Much of this site is helix surface rich in alanine, valine and leucine, next to an exposed strand edge. The chemical problem is to cover those small nonpolar side chains while satisfying the backbone hydrogen-bonding groups and the scattered charges around them. The target is a phosphoribosyltransferase domain-containing protein from Corynebacterium, and the binder is a 69-residue minibinder with an N-terminal loop and two helices.

Target sequence: MFTPVPTHVPVHALGPYAETHRSVIIAMKERGNLAVRRPLGAVLAAAVAHLQARGELPADLRLVPAPTRPRSARLRGGDHVTDLCRASGLPVVPALRHRRDVADQVGLDAASRRRNLAGRVELIARPAAPVLLVDDVVTTGSTLAASVETLVAAGGNVAGALVLAHA

Starting binder: LFRVRSFGDDGDPEANIISRAFRRIAERLLKRRLGDDDDDDDQEDVLRRVLRRVLRLLRPIKRIIRRRR

Structure prediction before any mutation:
Amino acid sequence: MFTPVPTHVPVHALGPYAETHRSVIIAMKERGNLAVRRPLGAVLAAAVAHLQARGELPADLRLVPAPTRPRSARLRGGDHVTDLCRASGLPVVPALRHRRDVADQVGLDAASRRRNLAGRVELIARPAAPVLLVDDVVTTGSTLAASVETLVAAGGNVAGALVLAHA
Amino acid sequence: LFRVRSFGDDGDPEANIISRAFRRIAERLLKRRLGDDDDDDDQEDVLRRVLRRVLRLLRPIKRIIRRRR
């Protein structure tokens, strides 16, 4: 049962992927940078609440962090997207992880990466409410697409995605 | 692929406040990385002001969401 990534899954970004905004993503990856995590978490919570008030997101939802690469996460102080989600104070389900063997696809173009989405993302928990995917940067959207496909295949409801920056 | 909507591009004043709060955090972090900040108290003041403004924004939004249940 294959469903193409639906173009109707809305993706919201807080800002463009520029030098200024890149500094936030770098700072989030630093172990122990708690002074930045609280205001970023509050901004995330306000963004979600804003979309809920506009009727674009449901009132009952779960934040699902997009998976991060395990290699980098271990060396740079863990799973920074999950930590950001938790700093928002909203319910978080870390339902997804990368399959480790996908890292060797470096050098593929964007279309080839999309065609190789099967098995790139694993479900490791089942959210009990509609999902908001959260990630730091969206470029081609291939990780978000794999995440949506994985959740939908398991019967999940993906209400949207929220990213810090888009390129 | 995906259509990405930016909070700063929406024309909604509330979305613009949220996007600007993110930008202020980003600008402060960039200044620290470039070594322009001699005093941690200044960084904490900016981040604390951003946090307080965002929390003030969040309170009335949550009242609207509760009514729509």
């Amino acid at each position: 049962m294959f469903t193409p990534v639906p173009t109707h899954v809305p993706v919201h970004a807080l800002g463009p992927y520029a030098e200024t905004h890149r500094s936030v993503i770098i700072a989030m990856k630093e172990r122990g940078n708690l002074a930045v995590r609280r205001p970023l978490g509050a901004v995330l919570a306000a963004a979600v609440a804003h979309l809920q008030a506009r009727g674009e997101l449901p009132a009952d939802l779960r934040l699902v962090p997009a998976p991060t690469r395990p290699r980098s996460a271990r060396l740079r102080g863990g799973d920074h997207v999950t930590d950001l989600c938790r700093a928002s104070g909203l319910p978080v389900v870390p339902a997804l992880r990368h399959r480790r063997d996908v890292a060797d696809q470096v050098g593929l173009d964007a279309a080839s990466r999309r065609r190789n989405l099967a098995g790139r993302v694993e479900l490791i928990a089942r959210p009990a409410a509609p999902v908001l995917l959260v990630d730091d940067v969206v470029t081609t959207g291939s990780t978000l697409a794999a995440s949506v496909e994985t959740l939908v295949a398991a019967g999940g409801n993906v209400a949207g995605a929220l990213v810090l920056a888009h390129a | 692929l995906f259509r990405v909507r930016s909070f700063g591009d929406d024309g909604d004043p509330e979305a613009n406040i949220i996007s600007r709060a993110f930008r202020r955090i980003a600008e402060r972090l960039l200044k620290r990385r470039l070594g322009d900040d001699d005093d941690d108290d200044d960084q904490e003041d900016v981040l604390r002001r951003v946090l307080r403004r965002v929390l003030r924004l969040l309170r009335p939004i949550k009242r609207i969401i509760r009514r729509r249940r």

All structures and outcomes here are computed by a model, and none has been confirmed by experiment. Each trial mutates the running best, initially the starting binder, and is compared with it. Residues belong to the binder unless marked as the target's.

Trial 1 is V4I+L58R, and the predicted effect is negative. In the loop, I4 keeps valine's contacts with target V11 and H166. On helix 2, L58 rests against target A45, whereas R58 only grazes A45 and A46, and L47 and L51 also lose some packing. A charged side chain over alanines is the likelier problem.

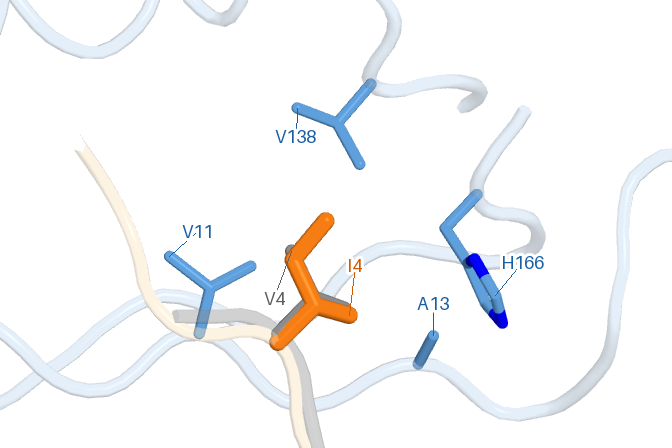
V4I beside target V11 and H166, with the old side chain gray, the new one orange and target residues blue. Each close-up shows one of several predicted models, with close polar atoms joined by dashes; the text goes by what most predictions agree on, which may be fewer bonds.

Trial 2, R5N+S6T, leaves predicted stability about the same. N5 gives up arginine's salt bridge to target E56 but keeps the backbone hydrogen bonds to target V11 and A13. T6 settles against target G15, which serine hardly reaches. Pairing with the strand seems to matter more here than the charge.

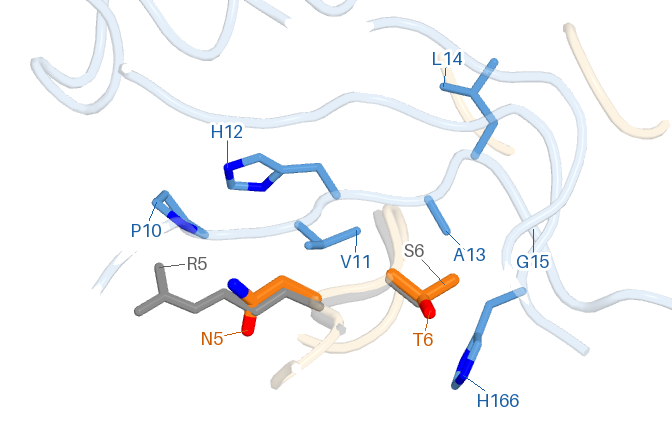
R5N+S6T along target V11, H12, A13, L14 and G15.

In trial 3, the calculation is essentially indifferent to L1M+E14D. The terminal residue trades a glancing contact with target T7 for one with T140. On helix 1, the shorter D14 loses glutamate's hydrogen bond and packing with target H50, and the salt bridge from D12 to target R54 also goes. These polar contacts look dispensable.

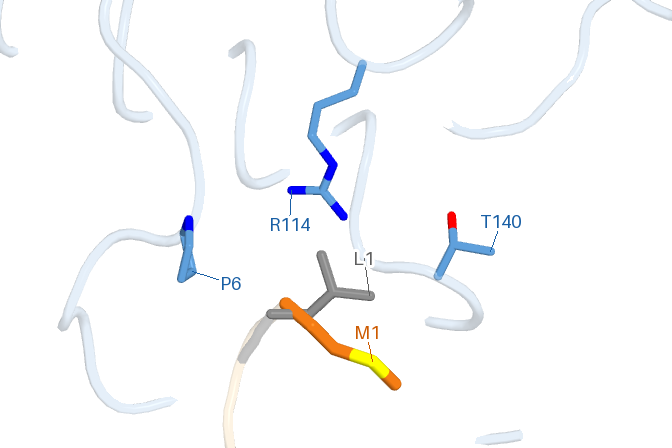
L1M near target P6, R114 and T140.

Trial 4, F2L+L47W, is predicted to destabilize the complex. In the loop, F2 reaches target V5, V11, G141, L144 and A145, while leucine retains only G141. On helix 2, W47 keeps target P39 but loses A35. Both positions cover less nonpolar surface, so either could be responsible.

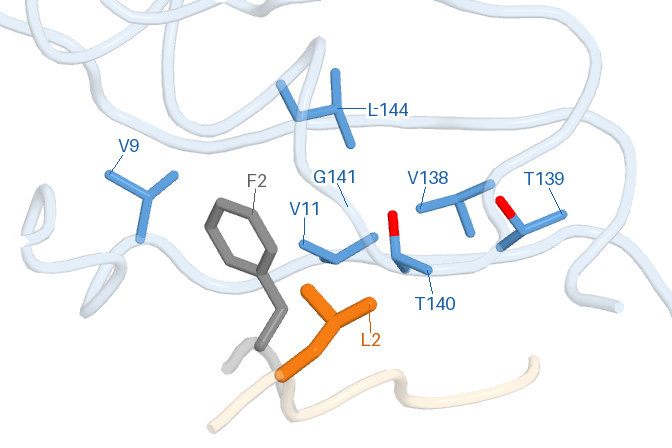
F2L among target V11, V138, G141 and L144.

F22Y+L51W, trial 5, has a roughly neutral predicted effect. On helix 1, Y22 keeps the ring's contacts with target L14, G15, V24, L40 and L164, losing H21. On helix 2, W51 adds target A42 to leucine's R38 and P39, but neighboring V54 loses A42 and V43. The bigger residue appears to redistribute the packing without improving it.

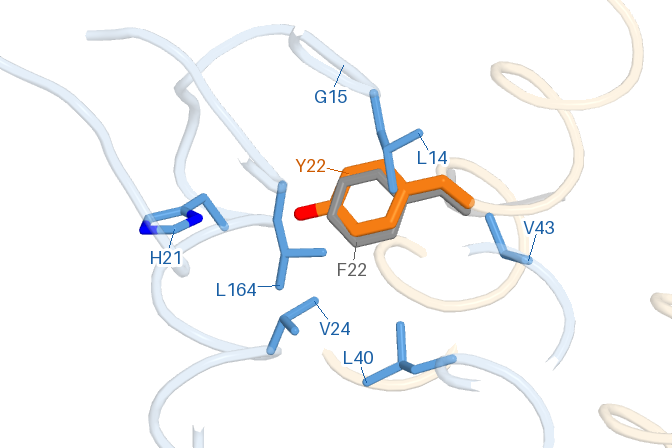
F22Y surrounded by target L14, H21, V24, L40 and L164.

Trial 6 combines F7V+I18Y and is strongly disfavored by the calculation. In the loop, V7 keeps the backbone bond to target A13 but loses the ring's contacts with A47 and H50. On helix 1, Y18 retains isoleucine's packing and adds hydrogen bonds to target H50 and the A46 backbone. The binder shifts, however, and E14 loses target H50. Positions 7 and 18 share a patch, and shrinking one while enlarging the other probably spoils their joint fit.

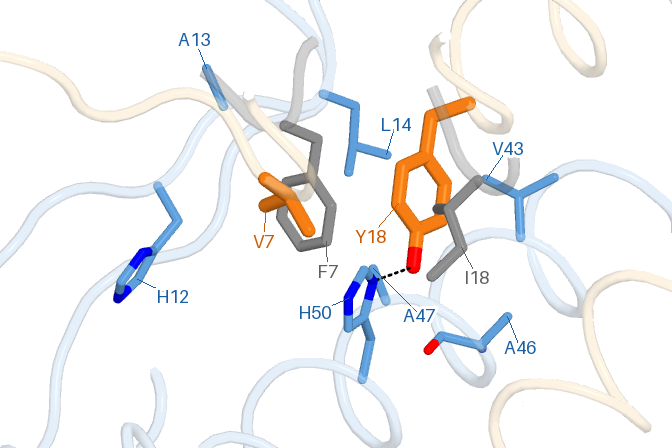
F7V+I18Y against target L14, A46, A47 and H50.

For trial 7, A15Q+L58Y, the predicted effect is strongly negative. Q15, on helix 1, adds a hydrogen bond to alanine's contact with target H50, and Y58 spreads from target A45 onto A46 and A49. Meanwhile F7 loses target H50 and L51 loses target P39. The larger side chains may displace their neighbors, though neither is tested alone.

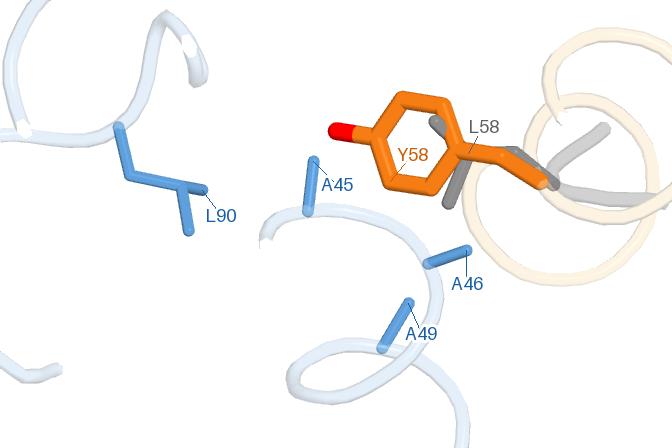
L58Y over target A45, A46 and A49.

Trial 8, F7Y+L55H, is disfavored by the calculation. Y7 keeps most of phenylalanine's contacts but loses target H50, while E14 loses its hydrogen bond to that histidine and A15 its packing there. On helix 2, L55 only brushes target A42, and H55 makes no stable contact. The added hydroxyl plausibly disturbs the cluster around the target histidine.

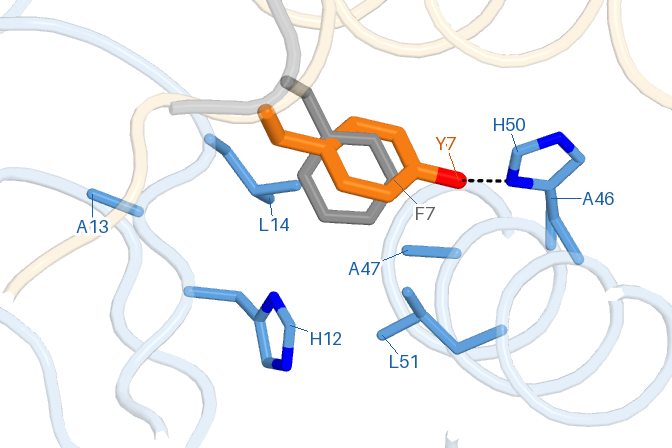
F7Y near target L14, A47, H50 and L51.

In trial 9, F2L+A26Y is predicted to destabilize the complex. L2 again holds only target G141. On helix 1, A26 sits against target T20 and H21; tyrosine instead contacts Y17, T20 and V24, hydrogen bonding to T20, while F22 loses target H21 and V24. A second setback with F2L suggests that the ring matters, although crowding at 26 may contribute.

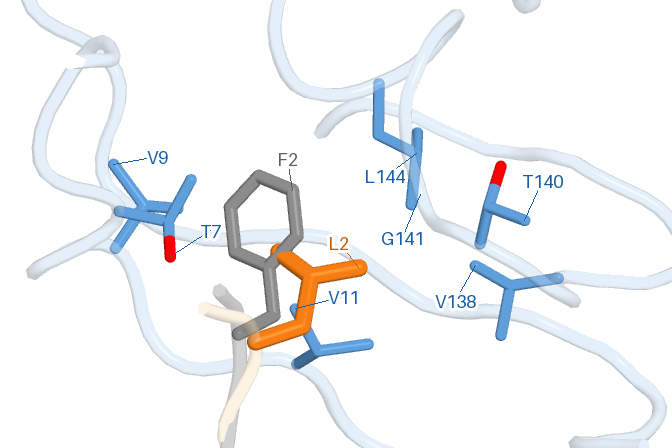
F2L beside target V11, T140, G141 and L144.

Trial 10, F22A+E27I, is heavily disfavored, and the model cannot place the binder with confidence. There are therefore no reliable new contacts to read. E27, on helix 1, contacts only target T20, whereas F22 fills a broad hydrophobic pocket. Leaving that pocket nearly empty is the more plausible cause.

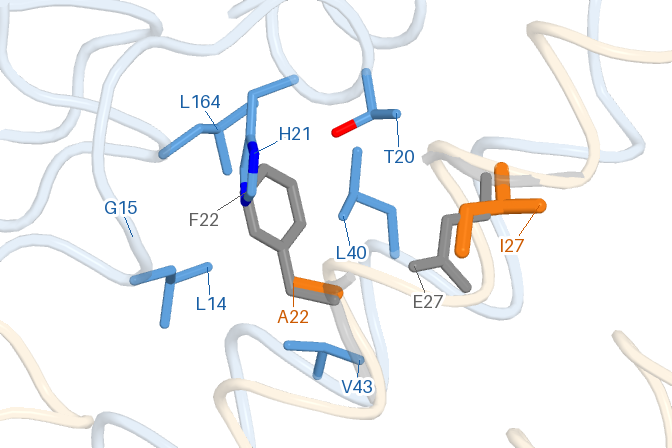
F22A+E27I with target L14, T20, H21, L40 and L164.

Trial 11 is F22M+I61A, and the predicted effect is about neutral. Methionine keeps all of phenylalanine's partners except target G15, so the pocket seems to need hydrophobic bulk more than aromaticity. On helix 2, A61 loses isoleucine's contacts with target A49 and H50, and I65 loses its packing too. A new hydrogen bond from S6 to target H166 may partly compensate.

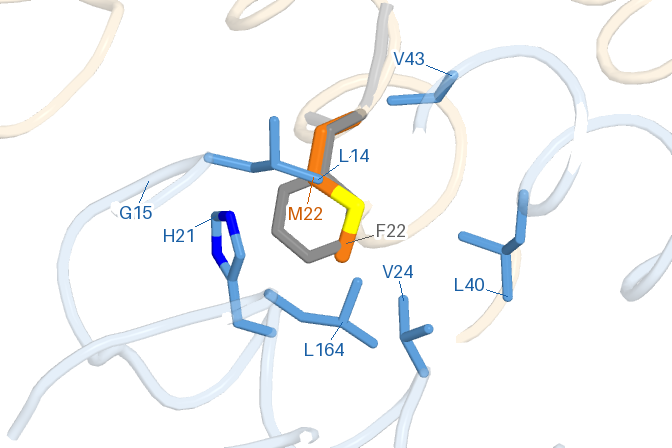
F22M among target L14, H21, V24, L40 and L164.

With R3L+D12N in trial 12, predicted stability is little changed. Both positions are in the loop, and residue 3 only skims target V11 as either arginine or leucine. Uncharged N12 gives up the salt bridge to target R54, again suggesting that this pair contributes little.

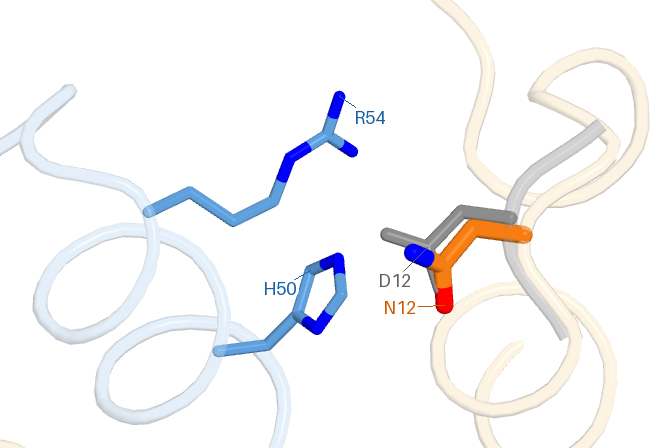
D12N next to target H50 and R54.

Trial 13, L55A+L58F, has a negative predicted effect. A55 loses leucine's faint contact with target A42, while F58 extends from target A45 to A46 and A49. The contacts alone do not explain the decline. Still, arginine, tyrosine and phenylalanine at 58 all appear in losing pairs, which suggests that leucine better suits this flat surface.

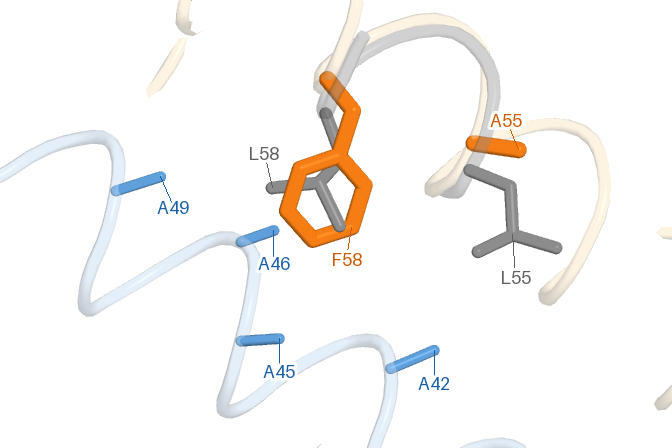
L58F+L55A facing target A42, A45, A46 and A49.

L1Q+A26P, trial 14, is predicted to destabilize the complex severely, and no trustworthy binding arrangement emerges. L1 has little contact to lose, but A26 lies within helix 1 against target T20 and H21. Proline lacks the amide hydrogen needed for helical bonding and probably distorts this stretch.

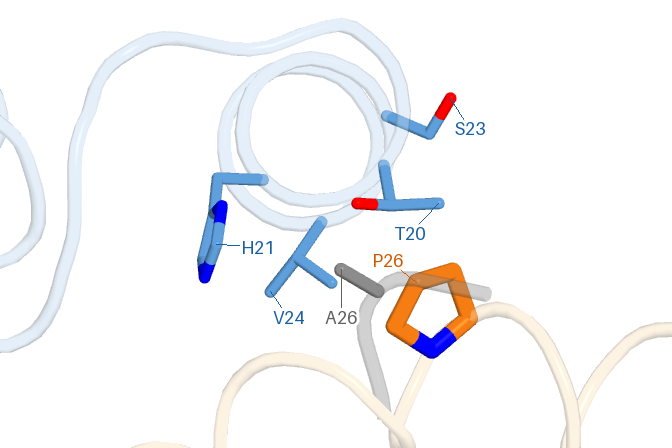
A26P near target T20, H21, S23 and V24.

Trial 15, D12N+L30Q, is predicted to stabilize the complex. N12 again forfeits the salt bridge to target R54. On helix 1, L30 lies against target E19 and T20, while Q30 keeps only T20. D12N belongs to a neutral pair in trial 12, which points to L30Q without isolating it. An amide may suit this polar edge better than leucine, though no added contact explains the gain. Both mutations enter the running best.

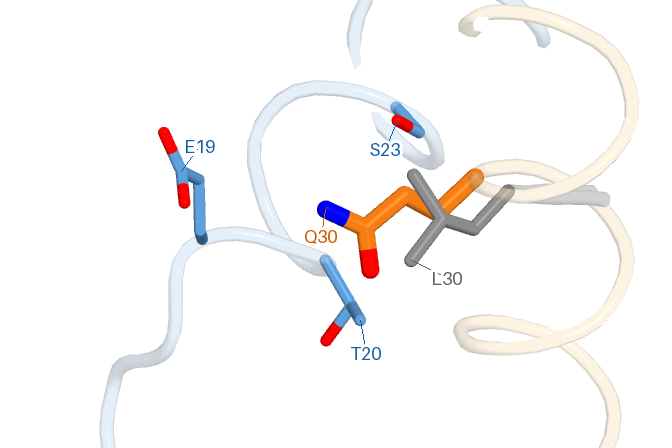
L30Q beside target E19, T20 and S23.

In trial 16, the calculation strongly disfavors E44R+L47V. Both sit on helix 2, where R44 loses glutamate's slight contact with target A35. L47 spans target V36 and P39 in the running best, but valine reaches only P39, and L51 loses target R38 and P39. Valine's shorter reach and lower helix propensity could loosen this segment, as could placing a positive charge in the vicinity of target R38.

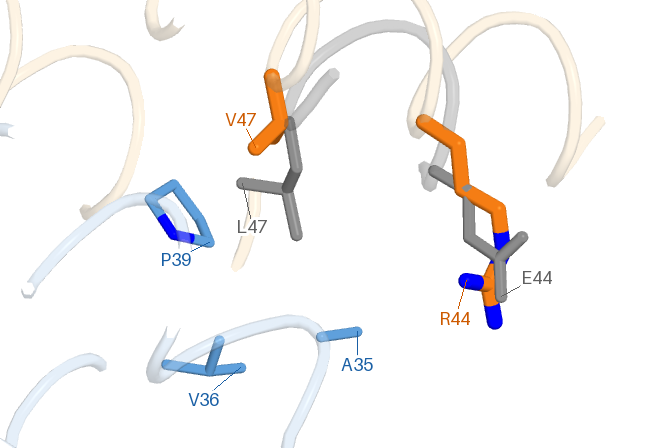
L47V+E44R opposite target A35, V36 and P39.

Trial 17, R5Q+E27N, makes no appreciable difference to predicted stability. Like asparagine earlier, Q5 loses the salt bridge to target E56 and preserves the backbone bonds to V11 and A13. Residue 27 is only marginally in contact with target T20 before and after, so there is little to disrupt.

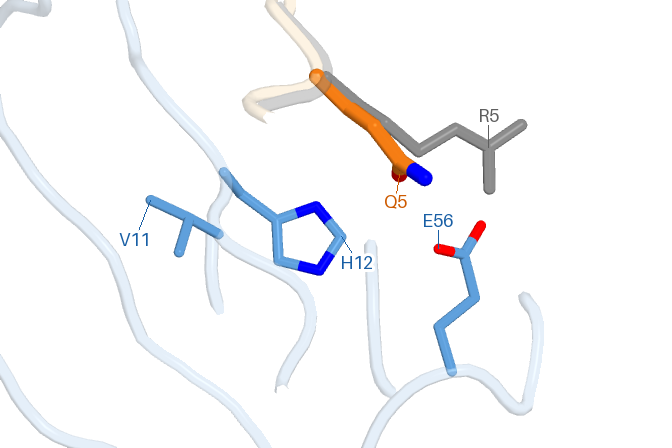
R5Q near target V11, H12 and E56.

For S6N+I65L, trial 18, the predicted effect is positive. Loop residue 6 remains loosely associated, now brushing target A13, G15 and P16. On helix 2, L65 contacts the same target A49, Q52 and A53 as isoleucine. The contacts do not account for the improvement; leucine's higher helix propensity is one possibility, but N6 could also contribute. Both mutations are carried forward.

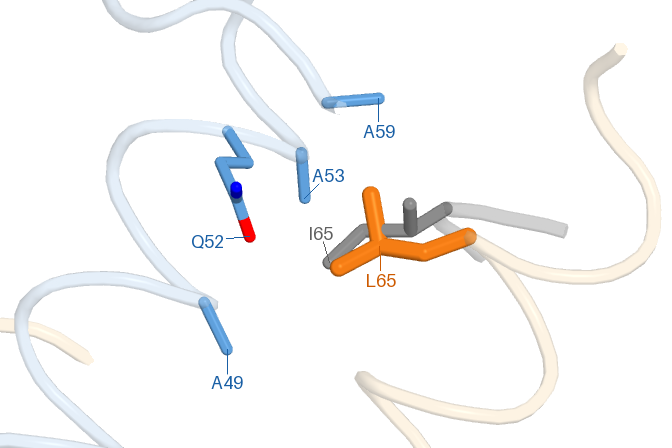
I65L against target A49, Q52 and A53.

Trial 19, R5N+I18T, is strongly disfavored, with the binder's placement left uncertain. R5N is tolerated in trial 2, albeit in a different background, so suspicion falls on I18T. Isoleucine covers target A46, A47 and H50, and threonine would put a smaller, polar side chain on that largely nonpolar patch.

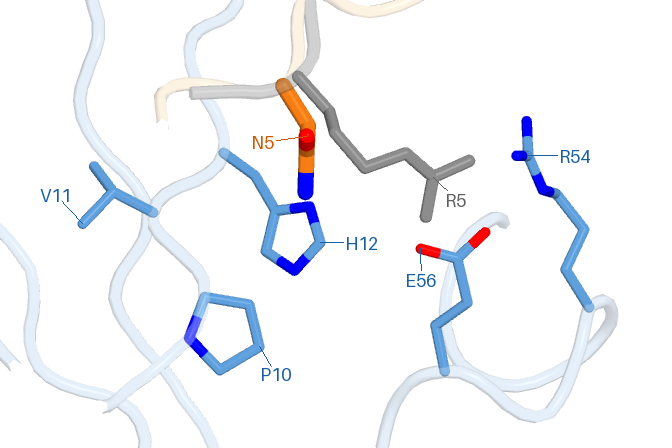
R5N near target V11, H12, R54 and E56.

The best design overall comes from trial 18. It carries S6N+D12N+L30Q+I65L and is predicted to form a more stable complex than the start, with a confidently modelled interface.

Final binder: LFRVRNFGDDGNPEANIISRAFRRIAERLQKRRLGDDDDDDDQEDVLRRVLRRVLRLLRPIKRILRRRR

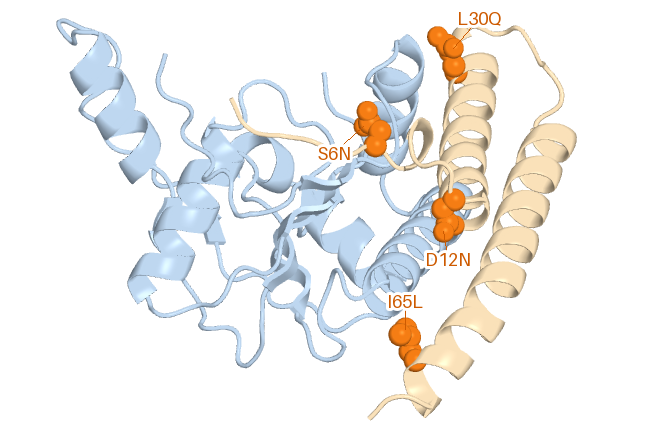
The final complex, with the target pale blue, the binder pale orange and side chains that differ from the start as orange spheres.

In this model, D10 takes over the salt bridge to target R54, R32 pairs with target E30, and R33 hydrogen bonds to target S23. I25, L29 and V54 keep their original packing, although no trial mutates them.

For this target, the predictions favor a loop that pairs its backbone with target V11 and A13 through positions 5 and 7, backed by well-fitted hydrophobic side chains. They favor phenylalanine at 2 near target G141, phenylalanine at 7 and isoleucine at 18 around target A47 and H50, and a large residue at 22, whether phenylalanine, tyrosine or methionine, against target L14, V24, L40 and L164. Alanine suits 26, leucine suits 47, 58 and 65, and the polar edge at 30 accepts glutamine. The original salt bridges from 5 and 12 appear optional.

Because every mutation comes with a partner, these preferences are inferences. The predictions argue against shrinking 2, 7, 18, 22 or 47, putting proline in helix 1, and placing arginine or an aromatic ring over the target's alanines at position 58. They also give little reward for added hydrogen bonds that come at the expense of neighboring packing.